# Substitutions in a minibinder against a bacterial UspA domain-containing protein

The binder covers a largely hydrophobic surface near the C-terminus of its target, a bacterial UspA domain-containing protein. This surface comprises an exposed strand edge, a neighbouring helix bearing leucines, and the proline-containing loop between them. All structures and binding outcomes described here are computed predictions, not measurements.

Target sequence: MTILVAYVPRPEGQAALDKGIEIATRRNERLVVVNAGPGGRQEDPSLINGYEAERVEERLSALPIQAEFKQFVRGKSAIEEIEEMVEQLQVSVLIIGLRKRSPVGKLLLGSMAQEILLNVPCPVLAVKAA

Starting binder, 90 residues: MRVFSLSEYLERFSKEDPKIKELYEEAKKLLEKEGFSMDIEVIEFKRGGKPVYIFIAHAPNSFYAFLVEKPTLKEAARERLKATVKLLGN

In the starting complex, the binder's fourth strand runs along the target's strand edge. Binder residues Asn61, Phe63 and Ala65 form backbone hydrogen bonds with target Lys128, Ala126 and Val124, respectively. Binder Phe45, Ile54 and Leu67 gather around target Leu118, while the binder's third helix reaches target Arg27, Val93 and Pro123. Each round applies its substitutions to the running best binder and is compared with it.

## Round 1: N61M/A65W/L67V

N61M/A65W/L67V ranks about the same as the starting design, which remains the running best. Met61, in the loop before the fourth strand, keeps its backbone bond and adds packing against target Lys128 and Ala130. On the strand, Trp65 extends beyond target Leu117 to Ile96, Val124 and Ala126, whereas Val67 gives up Leu118. The binder shifts, and its Val3 and Phe45 lose contacts, so gains and losses may cancel.

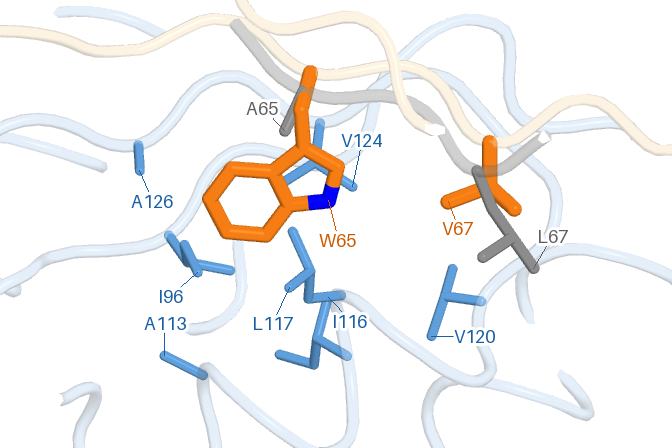
A65W and L67V near target Ile96, Leu117, Val124 and Ala126, with old side chains in gray, new ones in orange and target residues in blue. In every panel, a dashed line is a polar contact in that particular model; the discussion ignores those that don't recur across predictions.

## Round 2: L67R

L67R is predicted to improve binding and becomes the running best. On the fourth strand, Leu67 rests against target Leu118, while Arg67 hydrogen-bonds to that residue's backbone. Leu118 lies near the end of a helix, where carbonyl groups often lack partners, so a long hydrogen-bond donor plausibly suits the site. The gain comes despite binder Phe36 losing target Leu125 and binder Phe45 losing target Gln114.

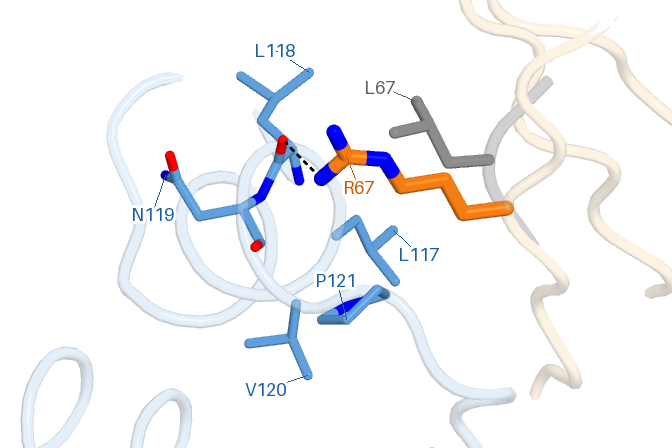
L67R beside target Leu117, Leu118, Asn119 and Pro121.

## Round 3: Y64A/A65I/F66D

Y64A/A65I/F66D ranks far worse and is discarded. In the running best, these fourth-strand residues cover target Leu117, Pro123 and Leu125, and Ala65 pairs with the backbone of target Val124. The variant cannot be placed reliably on the target, so its contacts are unknown. Removing two aromatic rings and putting a charge near a nonpolar proline could be costly, but no substitution is isolated.

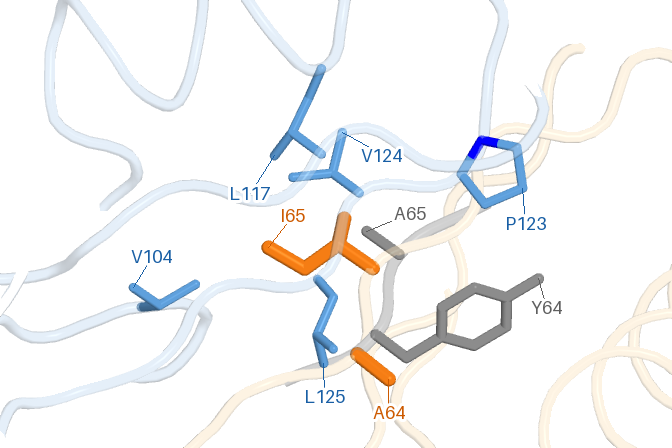
Y64A and A65I with target Leu117, Pro123, Val124 and Leu125.

## Round 4: F36Y/A65Y

F36Y/A65Y underperforms the running best in silico and is not kept. Tyr36, in a binder loop, grazes target Leu125, where Phe36 has no stable contact. Tyr65 retains the strand pairing and adds packing against target Val124 and Ala126, but binder Phe63 loses target Leu108 and Leu117. The larger residue may compete with its strand neighbour, although an effect of Tyr36 cannot be excluded.

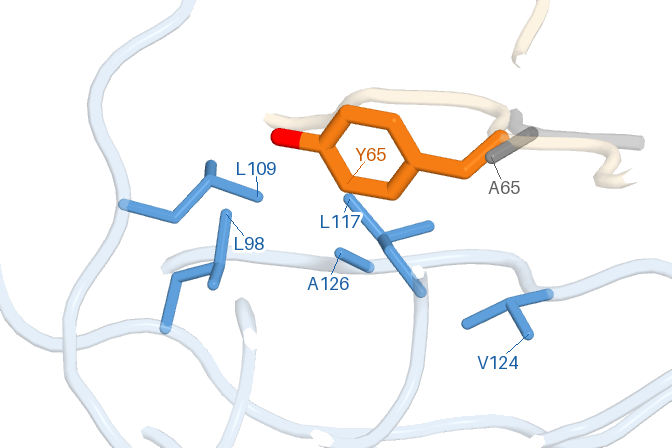
A65Y among target Leu98, Leu117, Val124 and Ala126.

## Round 5: M1H

M1H leaves predicted binding essentially unchanged, and the running best stands. The binder's N-terminal methionine only brushes target Gln114, and histidine finds no lasting partner. Small contact changes occur elsewhere, but this peripheral position appears to contribute little.

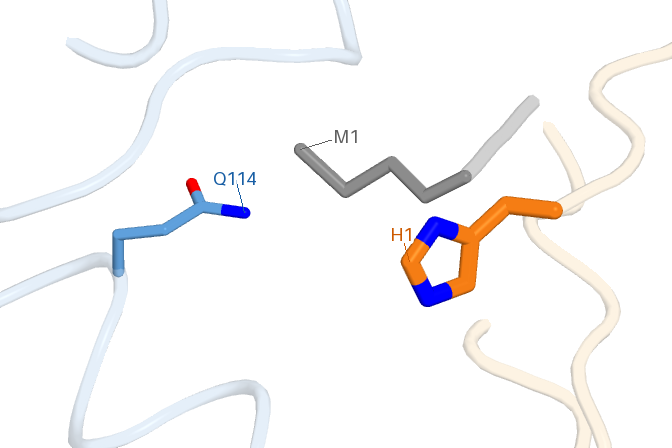
M1H near target Gln114.

## Round 6: G89A

With G89A, the design ranks about level with the running best and is not carried forward. Neither residue engages the target from this position at the end of the third helix. Alanine generally favors a helix more than glycine does, but no benefit is evident so near the terminus.

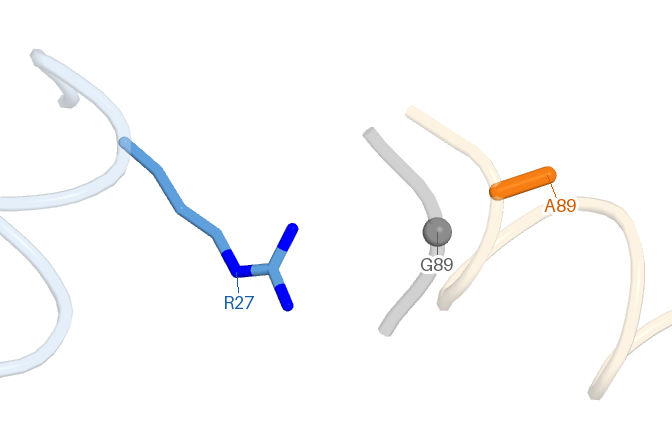
G89A with target Arg27.

## Round 7: S62A/R67L

S62A/R67L is predicted to impair binding, so Ser62 and Arg67 stay. On the fourth strand, Ser62 sits against target Val127, which Ala62 only skims. Leu67 cannot donate the side-chain hydrogen bond to the backbone of target Leu118, and binder Arg47 also loses its bond to target Asn119. The loss of these polar contacts is a likely cause, in line with round 2, though S62A may contribute.

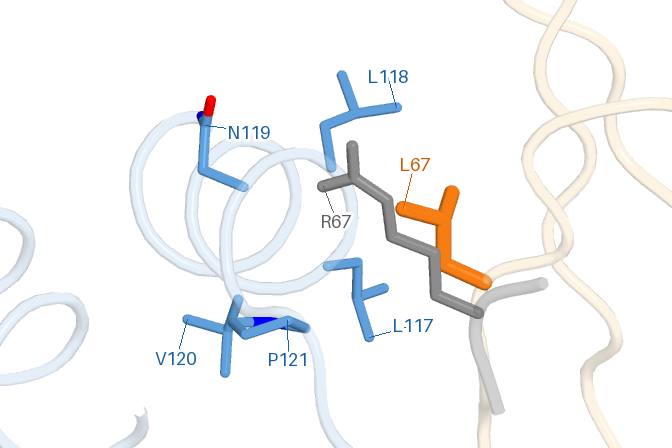
R67L alongside target Leu117, Leu118 and Asn119.

## Round 8: I54W

I54W ranks worse and is set aside. From the binder's third strand, Ile54 contacts both Leu117 and Leu118 of the target. Trp54 packs against Leu117, hydrogen-bonds to its backbone and reaches target Val124, but leaves Leu118. This suggests that a compact side chain covering both leucines is worth more here than a bulky ring with an extra hydrogen bond.

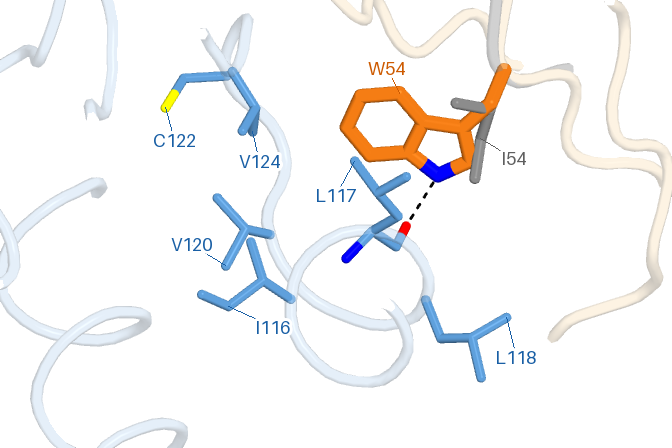
I54W with target Leu117, Leu118 and Val124.

## Round 9: A65L/L87R

A65L/L87R underperforms by a wide margin in silico and is dropped. Before the change, Ala65 lies against target Leu117 and pairs with Val124, while Leu87 on the third helix lightly touches target Arg27. The variant has no dependable modelled placement. Leucine might fit poorly at the paired strands, or Arg87 might be repelled by target Arg27, but the two possibilities cannot be separated.

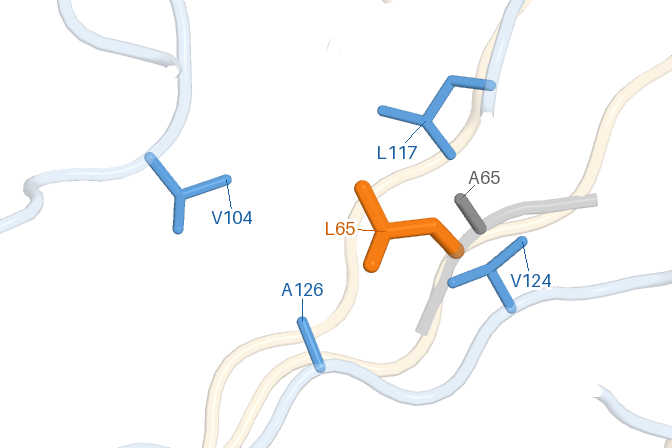
A65L near target Leu117, Val124 and Ala126.

## Round 10: E41Q/R67K/A77V

E41Q/R67K/A77V performs on a par with the running best in silico and does not replace it. Lys67 preserves the hydrogen bond to the backbone of target Leu118 and also packs against that residue, suggesting that either long, positively charged donor can serve. Gln41 on the second strand makes only glancing contacts with target Gly105, Lys106 and Leu107, and position 77 on the third helix stays out of contact. Binder Arg47 loses its bond to target Asn119 without an evident net cost.

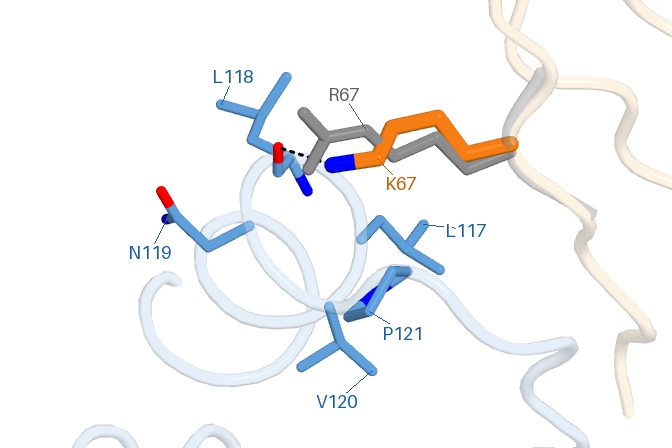
R67K beside target Leu118, Asn119 and Pro121.

## Round 11: I43V/F63I/R67F

Predicted binding is impaired by I43V/F63I/R67F, and the running best is unchanged. Phe63 reaches a hydrophobic patch formed by target Leu98, Leu108, Leu117 and Ala126, whereas Ile63 keeps only the backbone bond to Ala126. Phe67 trades the hydrogen bond to target Leu118 for packing against Pro121, and Val43 on the second strand just reaches target Leu107. The losses at either 63 or 67 could account for the result.

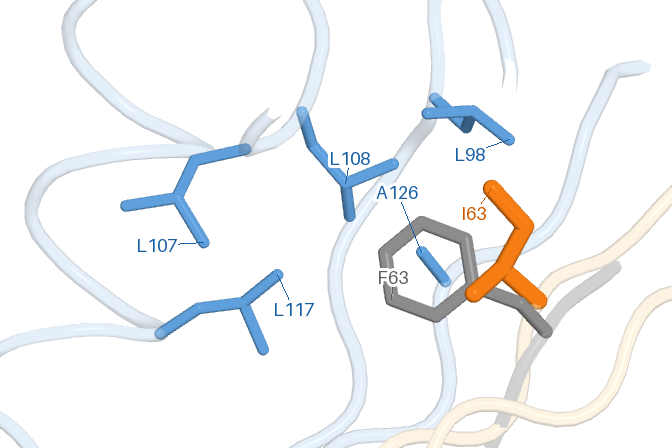
F63I among target Leu98, Leu108, Leu117 and Ala126.

## Round 12: E11L/T84V

E11L/T84V strongly outperforms the running best in silico, and both substitutions are carried forward. Neither position 11 on the first helix nor position 84 on the third holds a steady target contact in either design. Elsewhere, binder Glu34 gains a salt bridge to target Arg26, and binder Phe36 and Arg67 gain packing against target Leu125 and Leu118, respectively. The more hydrophobic residues may stabilize or adjust the binder's fold, but this is an inference and their separate contributions are unknown.

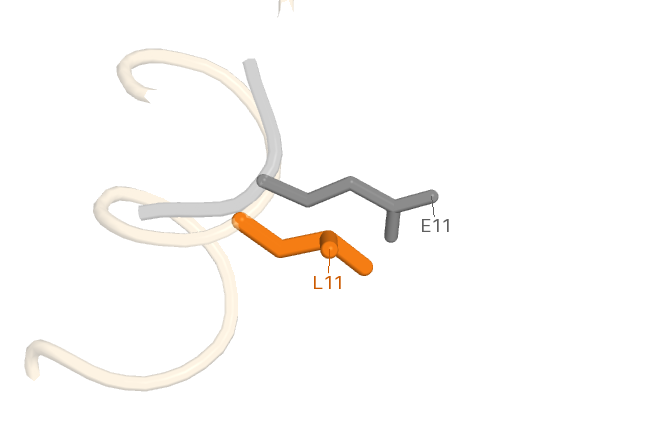
E11L, with no target residue close enough to be drawn.

## Round 13: S62A

On its own, S62A ranks far worse than the new running best and is not kept. Both serine and alanine lie against target Val127, so the local contacts do not explain the drop. However, the contacts gained in round 12 with target Arg26, Leu125 and Leu118 all disappear, which points to an indirect effect on how the binder sits.

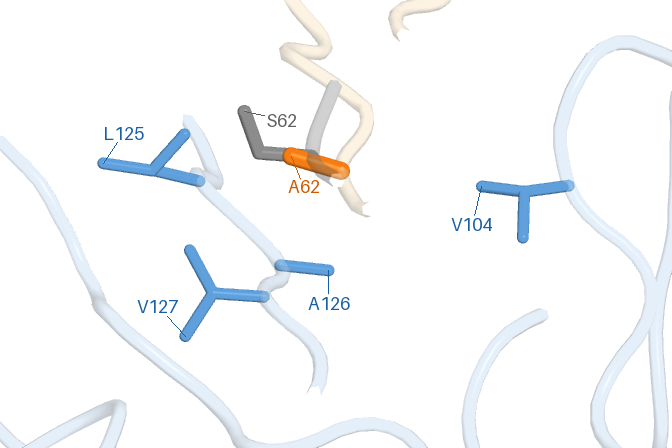
S62A with target Leu125, Ala126 and Val127.

## Round 14: R67L

R67L is predicted to impair binding severely, and arginine is retained. Leu67 still packs against target Leu118 but loses the hydrogen bond to its backbone. Binder Arg47 also releases target Asn119, and binder Ile54 leaves target Leu117 and Leu118. This single substitution suggests that Arg67 helps hold the neighbouring binder strands against the target helix.

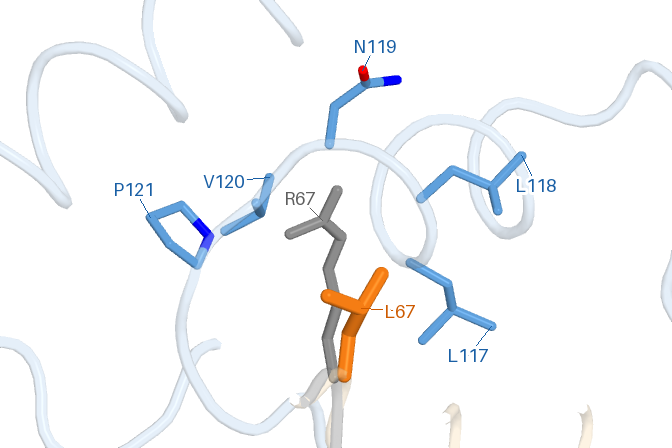
R67L near target Leu117, Leu118, Asn119 and Pro121.

## Round 15: F63Y/R67L

F63Y/R67L ranks far worse and is discarded. Tyr63 keeps target Leu98 and Ala126 but loses Leu107 and Leu117, perhaps because its hydroxyl suits the nonpolar patch poorly. The binder shifts, again losing the hydrogen bonds from its positions 47 and 67 and the packing of Ile54. Since R67L alone produces a large drop, the effect of tyrosine remains uncertain.

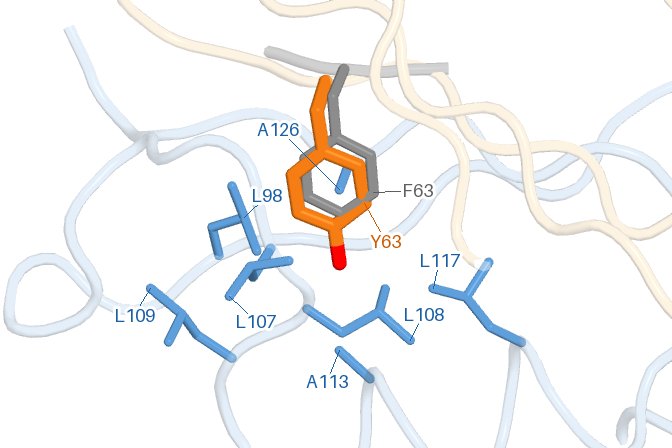
F63Y among target Leu98, Leu107, Leu117 and Ala126.

## Round 16: A65F

A65F makes little difference to the ranking, so alanine stays. Phe65 preserves the backbone bond to target Val124 and the contact with Leu117, and adds packing against Val124 and Ala126. Meanwhile, binder Phe63 loses its packing against target Leu117 and Ala126. The new ring appears to take over surface that its neighbour already covers.

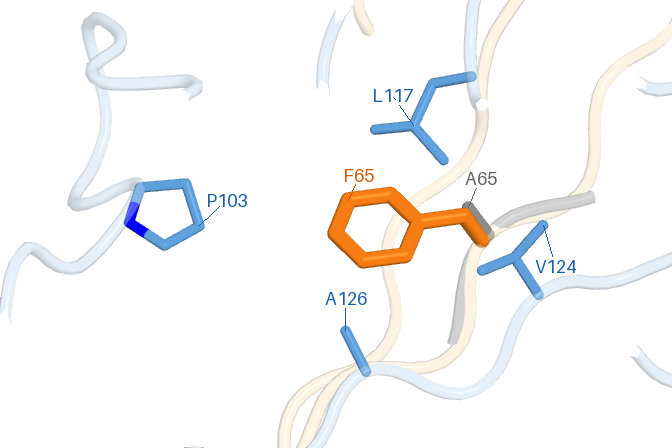
A65F beside target Leu117, Val124 and Ala126.

## Round 17: K33E/S62A/R80F

K33E/S62A/R80F ranks better and becomes the running best. Ala62 contacts target Val127 as serine does, while position 33 on the second helix and position 80 on the third have no persistent target contact before or after. The contacts therefore leave the gain unexplained. Because S62A alone ranks far worse in round 13, one or both accompanying substitutions probably compensate, perhaps through the binder's charge or internal packing.

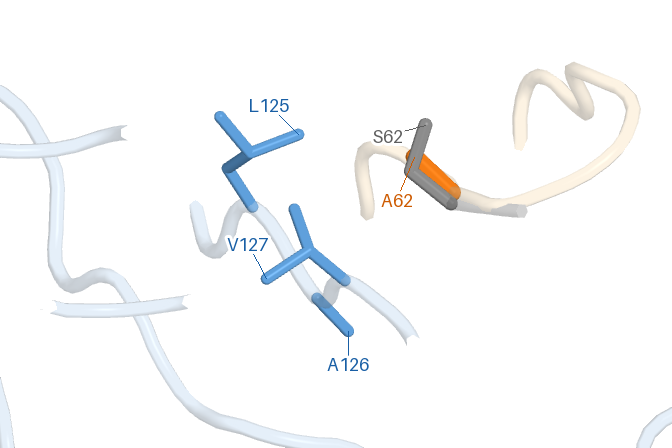
S62A alongside target Leu125, Ala126 and Val127.

## The final design and what the target wants

The overall best is the round 17 design, which carries E11L/K33E/S62A/L67R/R80F/T84V. It ranks far better than the start, and its interface is predicted with confidence.

Final binder: MRVFSLSEYLLRFSKEDPKIKELYEEAKKLLEEEGFSMDIEVIEFKRGGKPVYIFIAHAPNAFYAFRVEKPTLKEAAREFLKAVVKLLGN

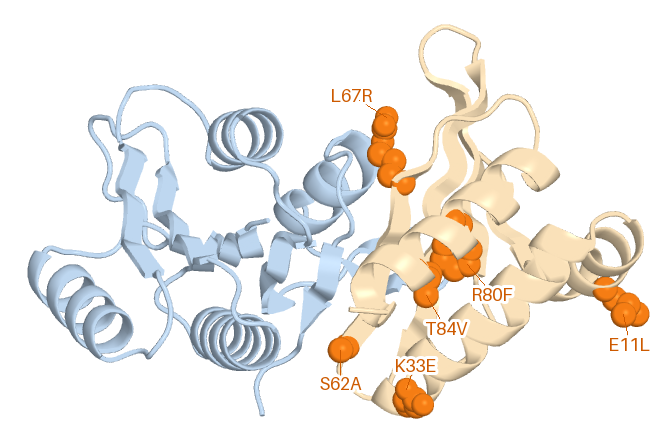
The whole final complex, with the target in pale blue, the binder in pale orange and side chains that differ from the start as orange spheres.

The predictions favor a binder strand that pairs with the backbone of target Val124, Ala126 and Lys128 and has hydrophobic side chains on both faces. On one face, binder Phe63 covers the patch around target Leu98 and Leu117. Alanine suffices at binder position 65, where phenylalanine is tolerated without gain. On the other face, binder Tyr64 and Phe66 cover target Leu125 and Pro123.

At the target helix, the predictions favor Ile54 on the binder spanning both leucines, and a long donor at position 67 for the backbone of target Leu118. Arginine has the strongest support, and lysine appears workable. Away from direct contact, binder Leu11 and Val84 are favored as a pair, and Ala62 only in company with Glu33 and Phe80.

The clearest binder changes to avoid, by these predictions, are leucine at 67, tryptophan at 54 and S62A alone. Replacing the rings at 63, 64 or 66, placing isoleucine, leucine or tyrosine at 65, and introducing arginine at 87 are also disfavored, although that evidence comes only from combined substitutions.